The target is a bacterial sulfurtransferase of the TusA family.

Target sequence: MEIKETLDTRGMVCPMPVLKTAKRIKEVAKGVLLEVLADDEGAIEDFPAWCEQTGNTFVKYEKREDYFSFIIKKGE

Starting nanobody, numbered sequentially along the chain: QVQLQESGGGLVQAGGSLRLSCAAAGRTDDIYNIGWFRQAPGKEREFVGTMRWSDGIAYYADSVKGRFIISRDNAKNTVYLQMNSLKPEDTAVYYCAAGLHGRSSFFRGAYWGQGTQVTVSS

Computed backbone of the complex, before any changes:
């Protein structure tokens, strides 16, 4: 799995991680993987919901020591 | 089950101030965050600002940053939106919304108020 870009939203509160992602994902090609870092656990609910509503793919997330890494695939 | 009711909207001249209230009722124990959104005629609903319930940390859209302030009164389960230096572009119906911990999101299943009209004249 090759991540083309990492977007760091740590320090922001929900829904800001998704809103920043929505802006950035307009600039990447369809099928590209975007990693988003966030430390607000509300992002765990936000990203799947936003992906479903917008046609992007929620690939997975990983819990790291003090933040989360979300992998989002730009929809076709 | 949470019910939200906005109030405090009205007509105000450009440069003026207005304070909106969002009163929460019902099962408010699980609120994770409160958000303010607005919708002008013919436009999509736009994010204004949010406050995380656990620690009160707020974030704002760039268009209102420095002019709008979110605060709350814990004793009354009420969140406020203080709007300063108002511009005609701020004219919209303002909505508050609540997300519940582990169960809902502003993007799916949030609880929404009915809205309050803010009109800023030049």
């Amino acid at each position: 799995m090759e991540i083309k870009e990492t977007l760091d939203t740590r320090g922001m509160v929900c829904p800001m991680p998704v809103l920043k992602t929505a802006k950035r994902i307009k600039e990447v090609a369809k099928g590209v993987l975007l990693e988003v870092l966030a430390d607000d656990e509300g992002a765990i609910e936000d990203f799947p919901a936003w992906c479903e509503q917008t046609g992007n793919t929620f690939v997975k997330y990983e819990k790291r020591e003090d933040y989360f890494s979300f992998i989002i695939k730009k929809g076709e | 089950q949470v019910q939200l009711q906005e109030s405090g909207g009205g007509l105000v001249q450009a440069g003026g101030s207005l304070r909106l209230s969002c009163a929460a009722a019902g099962r408010t124990d699980d609120i994770y965050n409160i958000g303010w959104f607005r919708q002008a005629p013919g436009k999509e609903r736009e994010f204004v600002g949010t406050m995380r319930w656990s620690d009160g940390i707020a974030y704002y859209a760039d268009s209102v940053k420095g002019r709008f302030i979110i605060s709350r009164d814990n004793a009354k389960n009420t969140v406020y939106l203080q709007m300063n230096s108002l511009k005609p572009e701020d004219t919209a119906v303002y909505y508050c919304a609540a997300g519940l911990h582990g169960r809902s999101s502003f993007f799916r299943g949030a609880y929404w108020g009915q809205g309050t009209q803010v009109t800023v004249s030049s």

All structures here are computed, and so is every verdict on binding; nothing is measured.

## Round 1: Position 105

Q: The template, meaning the best design so far, begins as the starting nanobody. Its CDR3 Ser105 rests against target Glu45 and hydrogen-bonds to Asp46. Would Ser105Arg strengthen its grip?

A: No, the predicted grip weakens, and Ser105 stays. Arginine forms salt bridges with both acids, so the contacts alone do not explain the loss.

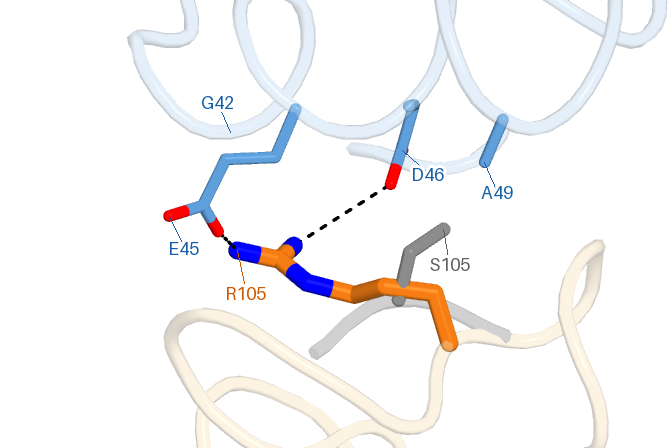
Ser105Arg near target Glu45 and Asp46, with the old side chain gray, the new one orange and target residues blue. Throughout, dashed lines are the polar contacts of just the one model drawn; a bond that most other predictions lack is treated as absent in the text.

## Round 2: Position 106

Q: Binder Phe106, in CDR3, lies against target Pro15. How would Phe106Trp change engagement?

A: Modelled engagement weakens, and the template is unchanged. Tryptophan still meets Pro15, but contacts shift elsewhere, and binder Ser105 loses its hydrogen bond to target Asp46. The larger ring may fit poorly among its present neighbours.

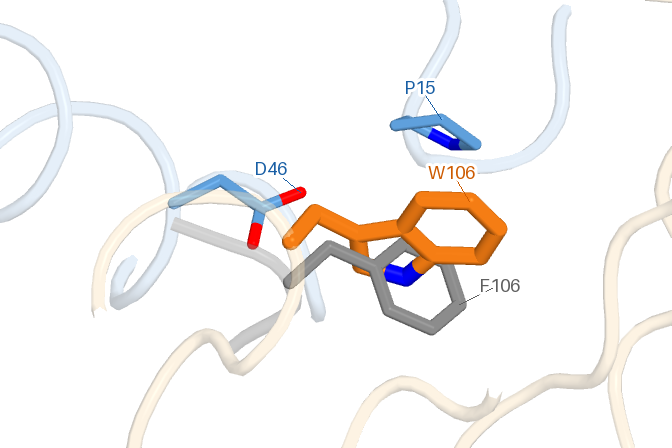
Phe106Trp with target Pro15 and Asp46.

## Round 3: Position 32

Q: Binder Tyr32, in CDR1, touches target Asp40 and Gly42, hydrogen-bonding to the acid and to the glycine backbone. Would Tyr32Arg be a gain or a loss?

A: Neither, by prediction, so Tyr32 remains. Arginine keeps the Gly42 contact and forms a salt bridge with target Asp46, which may offset the lost hydrogen bonds.

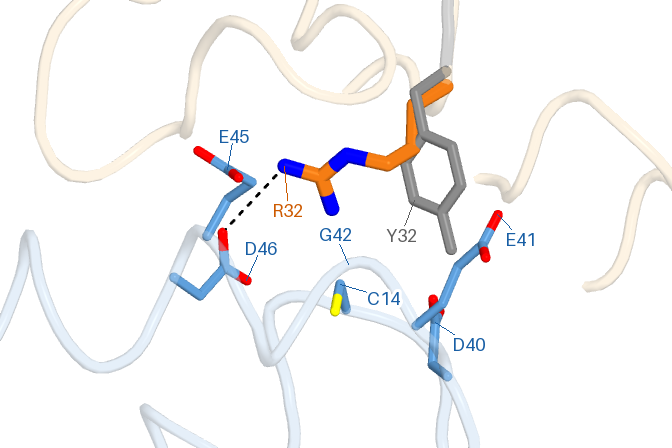
Tyr32Arg with target Asp40, Gly42 and Asp46.

## Round 4: Positions 102, 105 and 108

Q: In the binder's CDR3, Gly102 grazes target Glu45, Ser105 contacts Glu45 and Asp46, and Arg108 touches Ala49 and pairs with Glu52. Do Gly102Leu, Ser105Ile and Arg108Tyr together strengthen or weaken the complex?

A: They greatly weaken the predicted complex, and none is kept. The leucine lies against target Glu41 and Glu45, the isoleucine meets Pro15, and the tyrosine only brushes Gln53. Trading polar bonds for greasy bulk probably suits this acidic surface badly, though no single replacement can be blamed.

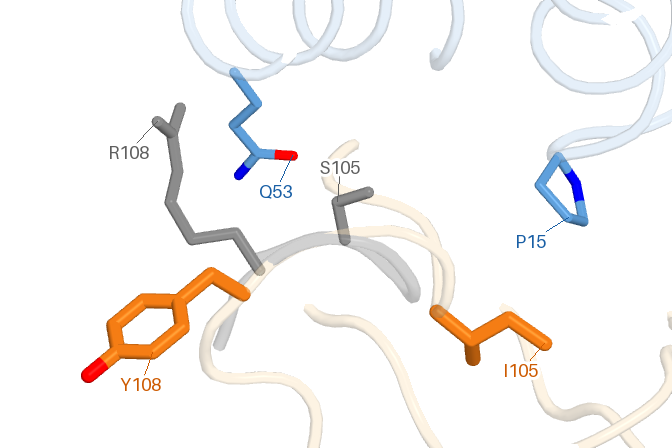
Ser105Ile and Arg108Tyr with target Pro15 and Gln53, the old binder overlaid on the new pose.

## Round 5: Position 107

Q: Binder Phe107, in CDR3, nestles among target Pro15, Val18, Leu19, Asp46, Ala49 and Trp50. Would Phe107Tyr strengthen the grip?

A: No, the computed grip weakens, so phenylalanine stays. Tyrosine adds a backbone hydrogen bond with target Gln53 but loses Leu19. Its hydroxyl may be awkward to accommodate in this largely nonpolar site.

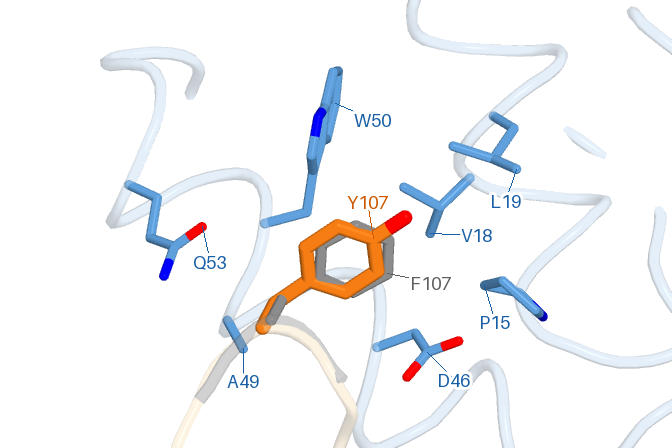
Phe107Tyr with target Pro15, Val18, Leu19, Trp50 and Gln53.

## Round 6: Positions 33, 59 and 106

Q: Binder Asn33 in CDR1 grazes target Cys14, Tyr59 in CDR2 covers Met12, Val13 and Met16, and Phe106 meets Pro15. How would Asn33Trp, Tyr59Ser and Phe106Trp together change engagement?

A: Predicted engagement strengthens, and all three enter the template. Trp33 settles against target Cys14 and Pro15, Ser59 hydrogen-bonds to the backbone of Gly11 and Val13, and Trp106 spans Pro15, Val18 and Leu19. Binder Phe107 gives up Pro15 and Val18, while framework Phe37 reaches Leu19. Since Phe106Trp alone was unfavorable, its value may depend on its companions, but the credit cannot be divided.

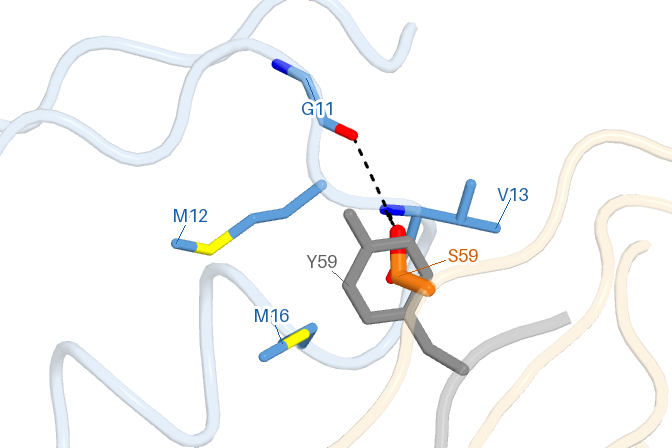
Tyr59Ser with target Gly11, Met12, Val13 and Met16.

## Round 7: Position 50

Q: Binder Thr50, in CDR2, sits against target Val13, Cys14 and Pro15 and hydrogen-bonds to the Cys14 backbone. Would Thr50Ile be a gain or a loss?

A: A large predicted loss, so Thr50 is retained. The variant cannot be placed reliably on the target, leaving its contacts unknown. Isoleucine is bulkier and has no hydroxyl, so it probably crowds the loop while forfeiting the hydrogen bond.

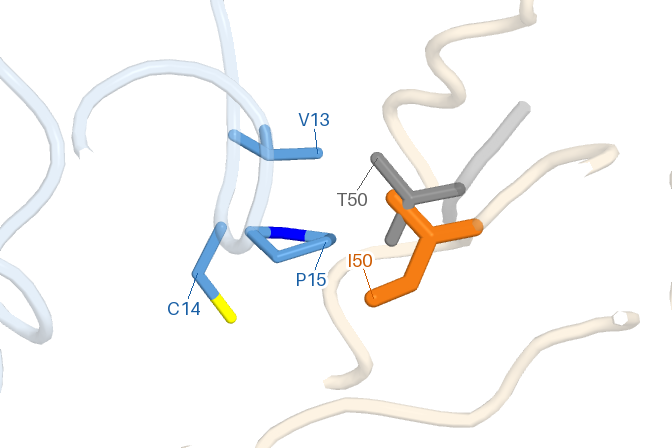
Thr50Ile with target Val13, Cys14 and Pro15.

## Round 8: Position 52

Q: Binder Arg52, in CDR2, leans on target Val13 and forms a salt bridge with Asp40. Does Arg52Tyr strengthen or weaken the complex?

A: It weakens the modelled complex and is dropped. Tyrosine still touches Val13 and hydrogen-bonds to Asp40, but binder Thr50 loses its packing against target Val13 and Cys14. A neutral ring seems a poor substitute for the charge pair.

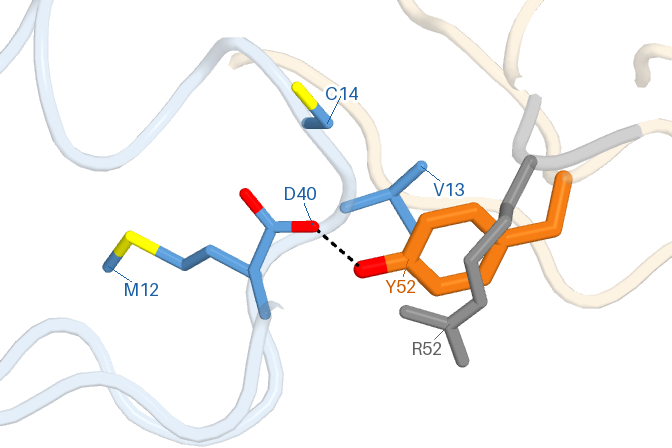
Arg52Tyr with target Val13, Cys14 and Asp40.

## Round 9: Position 105

Q: Binder Ser105 now hydrogen-bonds to target Asp46 through both side chain and backbone. Would Ser105Asp strengthen the grip?

A: Yes, predicted binding strengthens, and Asp105 joins the template. The aspartate itself makes no lasting contact with the target. Instead, binder Ser104 gains hydrogen bonds to the backbone of target Glu45 and Asp46, and framework Phe47 regains a contact with Pro15. The benefit is probably indirect, through a shift of CDR3 that brings Ser104 into play.

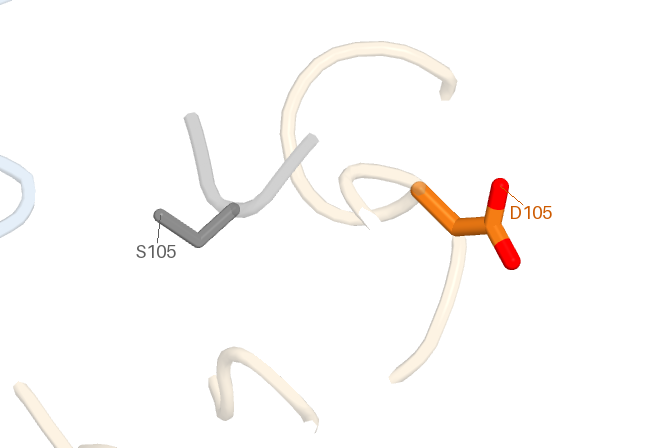
Ser105Asp, the old binder overlaid on the new pose, with no target residue near enough to draw.

## Round 10: Position 104

Q: Binder Ser104 hydrogen-bonds to the backbone of target Glu45 and Asp46 and to the Asp46 side chain. How would Ser104Asp change engagement?

A: Computed engagement weakens sharply, and Ser104 stays. Aspartate loses those bonds and merely skims target Ala49. Unlike its neighbour at 105, this position faces the acids directly, so a negative side chain that cannot donate a hydrogen bond is probably repelled.

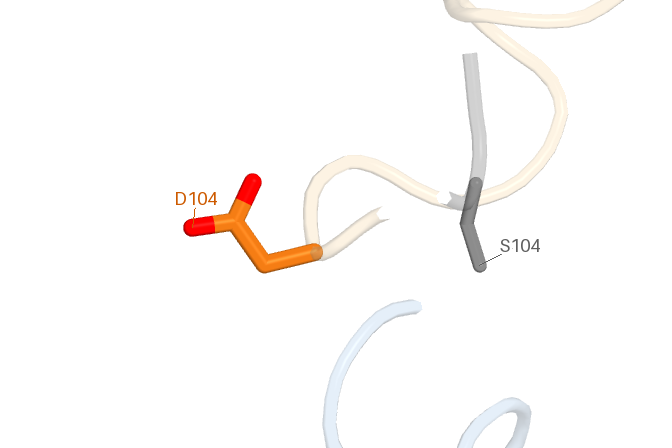
Ser104Asp, the old binder overlaid on the new pose, with no target residue near enough to draw.

## Round 11: Position 59

Q: Binder Ser59 touches target Val13 and hydrogen-bonds to its backbone. Would Ser59Phe be a gain or a loss?

A: A predicted loss, so serine is kept. Phenylalanine covers target Met12, Val13 and Met16, much as the original tyrosine did. The hydrogen bond disappears, however, as do the contacts of binder Phe47 with target Pro15 and binder Ile57 with Val13. A small polar residue may let the loop sit closer.

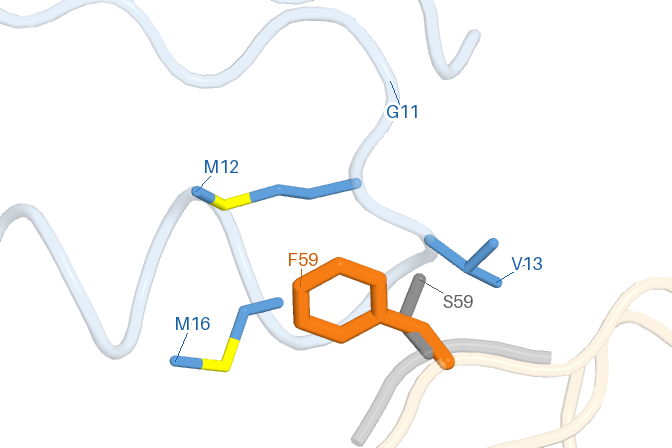
Ser59Phe with target Met12, Val13 and Met16.

## Round 12: Position 32

Q: Binder Tyr32 now touches target Cys14, Asp40 and Gly42, with hydrogen bonds to the latter two. Does Tyr32His strengthen or weaken the complex?

A: It does neither in the prediction, and the template keeps Tyr32. Histidine retains only the hydrogen bond to Asp40, while binder Phe107 trades target Gln53 for Val18 and Asp46. Together with the arginine result, this suggests that several hydrogen-bond donors can serve here.

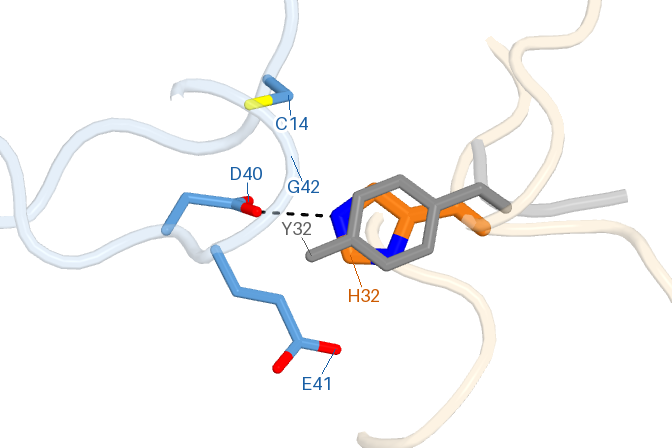
Tyr32His with target Cys14, Asp40 and Gly42.

## Round 13: Position 52

Q: Binder Arg52 still contacts target Val13 and pairs with Asp40. Would Arg52Leu strengthen the grip?

A: No, the predicted grip is far weaker, and arginine remains. The modelling finds no trustworthy arrangement for this complex. Leucine could suit Val13, but it offers neither charge nor hydrogen bond to Asp40, which may explain the size of the loss.

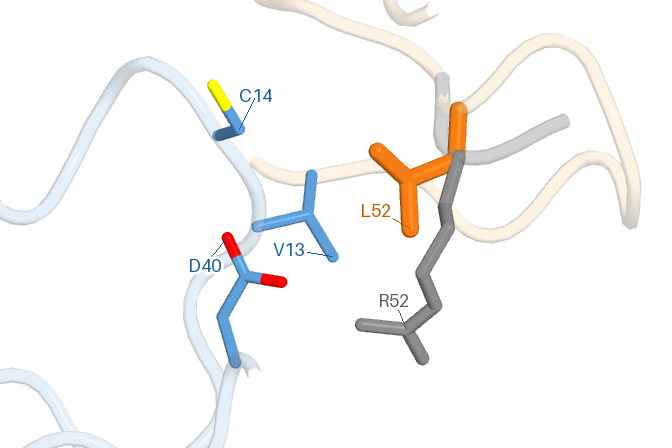
Arg52Leu with target Val13, Cys14 and Asp40.

## Round 14: Position 57

Q: Binder Ile57, in CDR2, rests on target Val13. How would Ile57Ser change engagement?

A: Modelled engagement is about the same, and Ile57 stays. Serine only grazes Val13, and binder Phe47 slips off target Pro15. The isoleucine probably adds little because binder Thr50, Arg52 and Ser59 already surround that valine.

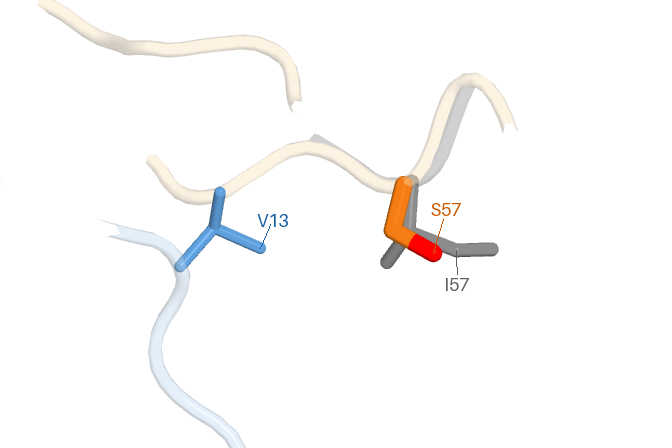
Ile57Ser with target Val13.

## Round 15: Positions 32, 57 and 59

Q: Binder Tyr32 hydrogen-bonds to target Asp40 and Gly42, Ile57 touches Val13, and Ser59 bonds to the Val13 backbone. Would Tyr32Met, Ile57Thr and Ser59Glu together be a gain or a loss?

A: A large computed loss, and the template stands. Methionine touches only target Gly42, threonine holds Val13, and glutamate keeps the backbone bond while reaching Met12 and Met16. Lost hydrogen bonds at binder position 32 and a charge beside nonpolar target residues could both contribute, but their effects cannot be separated.

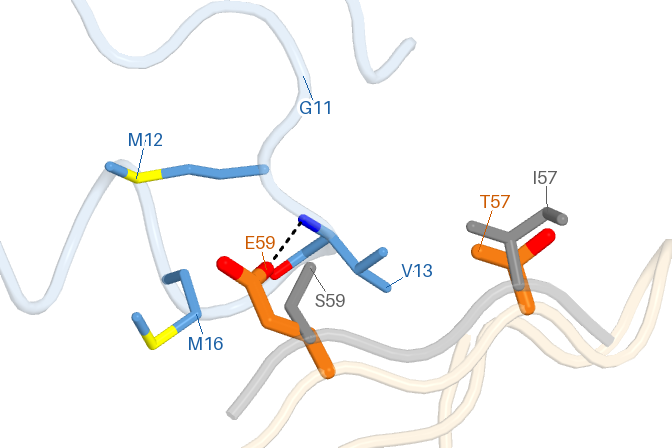
Ser59Glu and Ile57Thr with target Met12, Val13 and Met16.

## Round 16: Positions 32, 58 and 107

Q: Binder Tyr32 contacts target Cys14, Asp40 and Gly42, Ala58 in CDR2 brushes Val13, and Phe107 now lies against Ala49, Trp50 and Gln53. Do Tyr32Phe, Ala58Pro and Phe107Tyr together strengthen or weaken the complex?

A: They weaken the predicted complex, and none is carried forward. Phe32 keeps the packing without the hydrogen bonds, Pro58 remains marginal, and Tyr107 bonds to the target's Ala49 backbone. Binder Ser104 also loses its hydrogen bonds to target Asp46. Phe107Tyr was unfavorable on an earlier template and may contribute again, though this round does not isolate it.

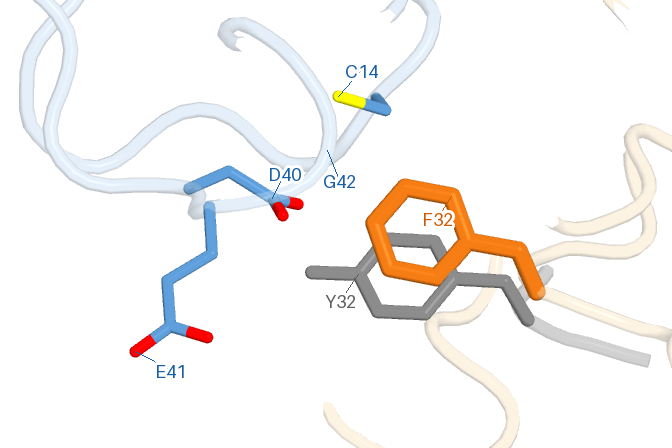
Tyr32Phe with target Cys14, Asp40 and Gly42.

## Round 17: Position 52

Q: Binder Arg52 lies along target Val13 and forms its salt bridge with Asp40. Would Arg52Lys strengthen the grip?

A: No, the modelled grip weakens, so Arg52 stays. Lysine pairs with target Glu41 instead and leaves both Asp40 and Val13. Positive charge alone seems insufficient: arginine's reach and flat, hydrogen-bonding tip probably let it serve both residues at once.

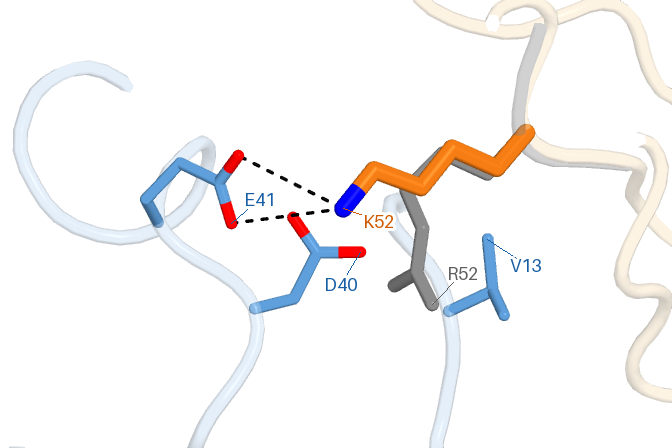
Arg52Lys with target Val13, Asp40 and Glu41.

## What the target wants

The best design carries Asn33Trp, Tyr59Ser, Ser105Asp and Phe106Trp. It is predicted to bind far better than the starting nanobody, with a confidently modelled interface.

Final sequence: QVQLQESGGGLVQAGGSLRLSCAAAGRTDDIYWIGWFRQAPGKEREFVGTMRWSDGIASYADSVKGRFIISRDNAKNTVYLQMNSLKPEDTAVYYCAAGLHGRSDWFRGAYWGQGTQVTVSS

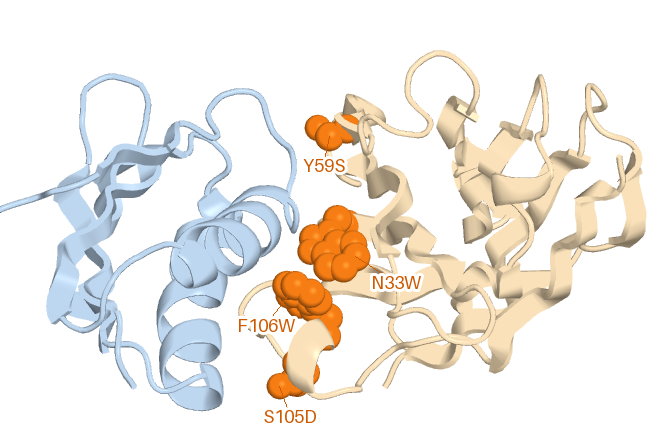
The final complex, with the target pale blue, the binder pale orange and side chains that differ from the start as orange spheres.

At the target's loop around Val13 and Cys14, the predictions favor small hydroxyl residues that bond to its backbone: binder Thr50 and Ser59. Beside them, they favor arginine at binder position 52, joining target Val13 to Asp40. Binder position 32 accepts tyrosine, histidine or arginine, and position 57 tolerates a smaller side chain.

Over the nonpolar patch from target Pro15 to Leu19, the favored design lays aromatic rings: binder Trp33, Phe37, Phe47 and Trp106, with the tryptophans supported only as part of a combination. Binder Phe107 covers target Ala49 and Trp50, and Arg108 hydrogen-bonds to Gln53. At target Glu45 and Asp46, the predictions favor a neutral donor, binder Ser104, next to an Asp105 that stays off the target.

They disfavor nonpolar bulk at binder positions 50 and 59, tyrosine, leucine or lysine at 52, a negative charge at 104, and an added hydroxyl at 107. They also warn against adding positive charge merely because acids are near, since arginine at 105 forms salt bridges yet lowers predicted binding.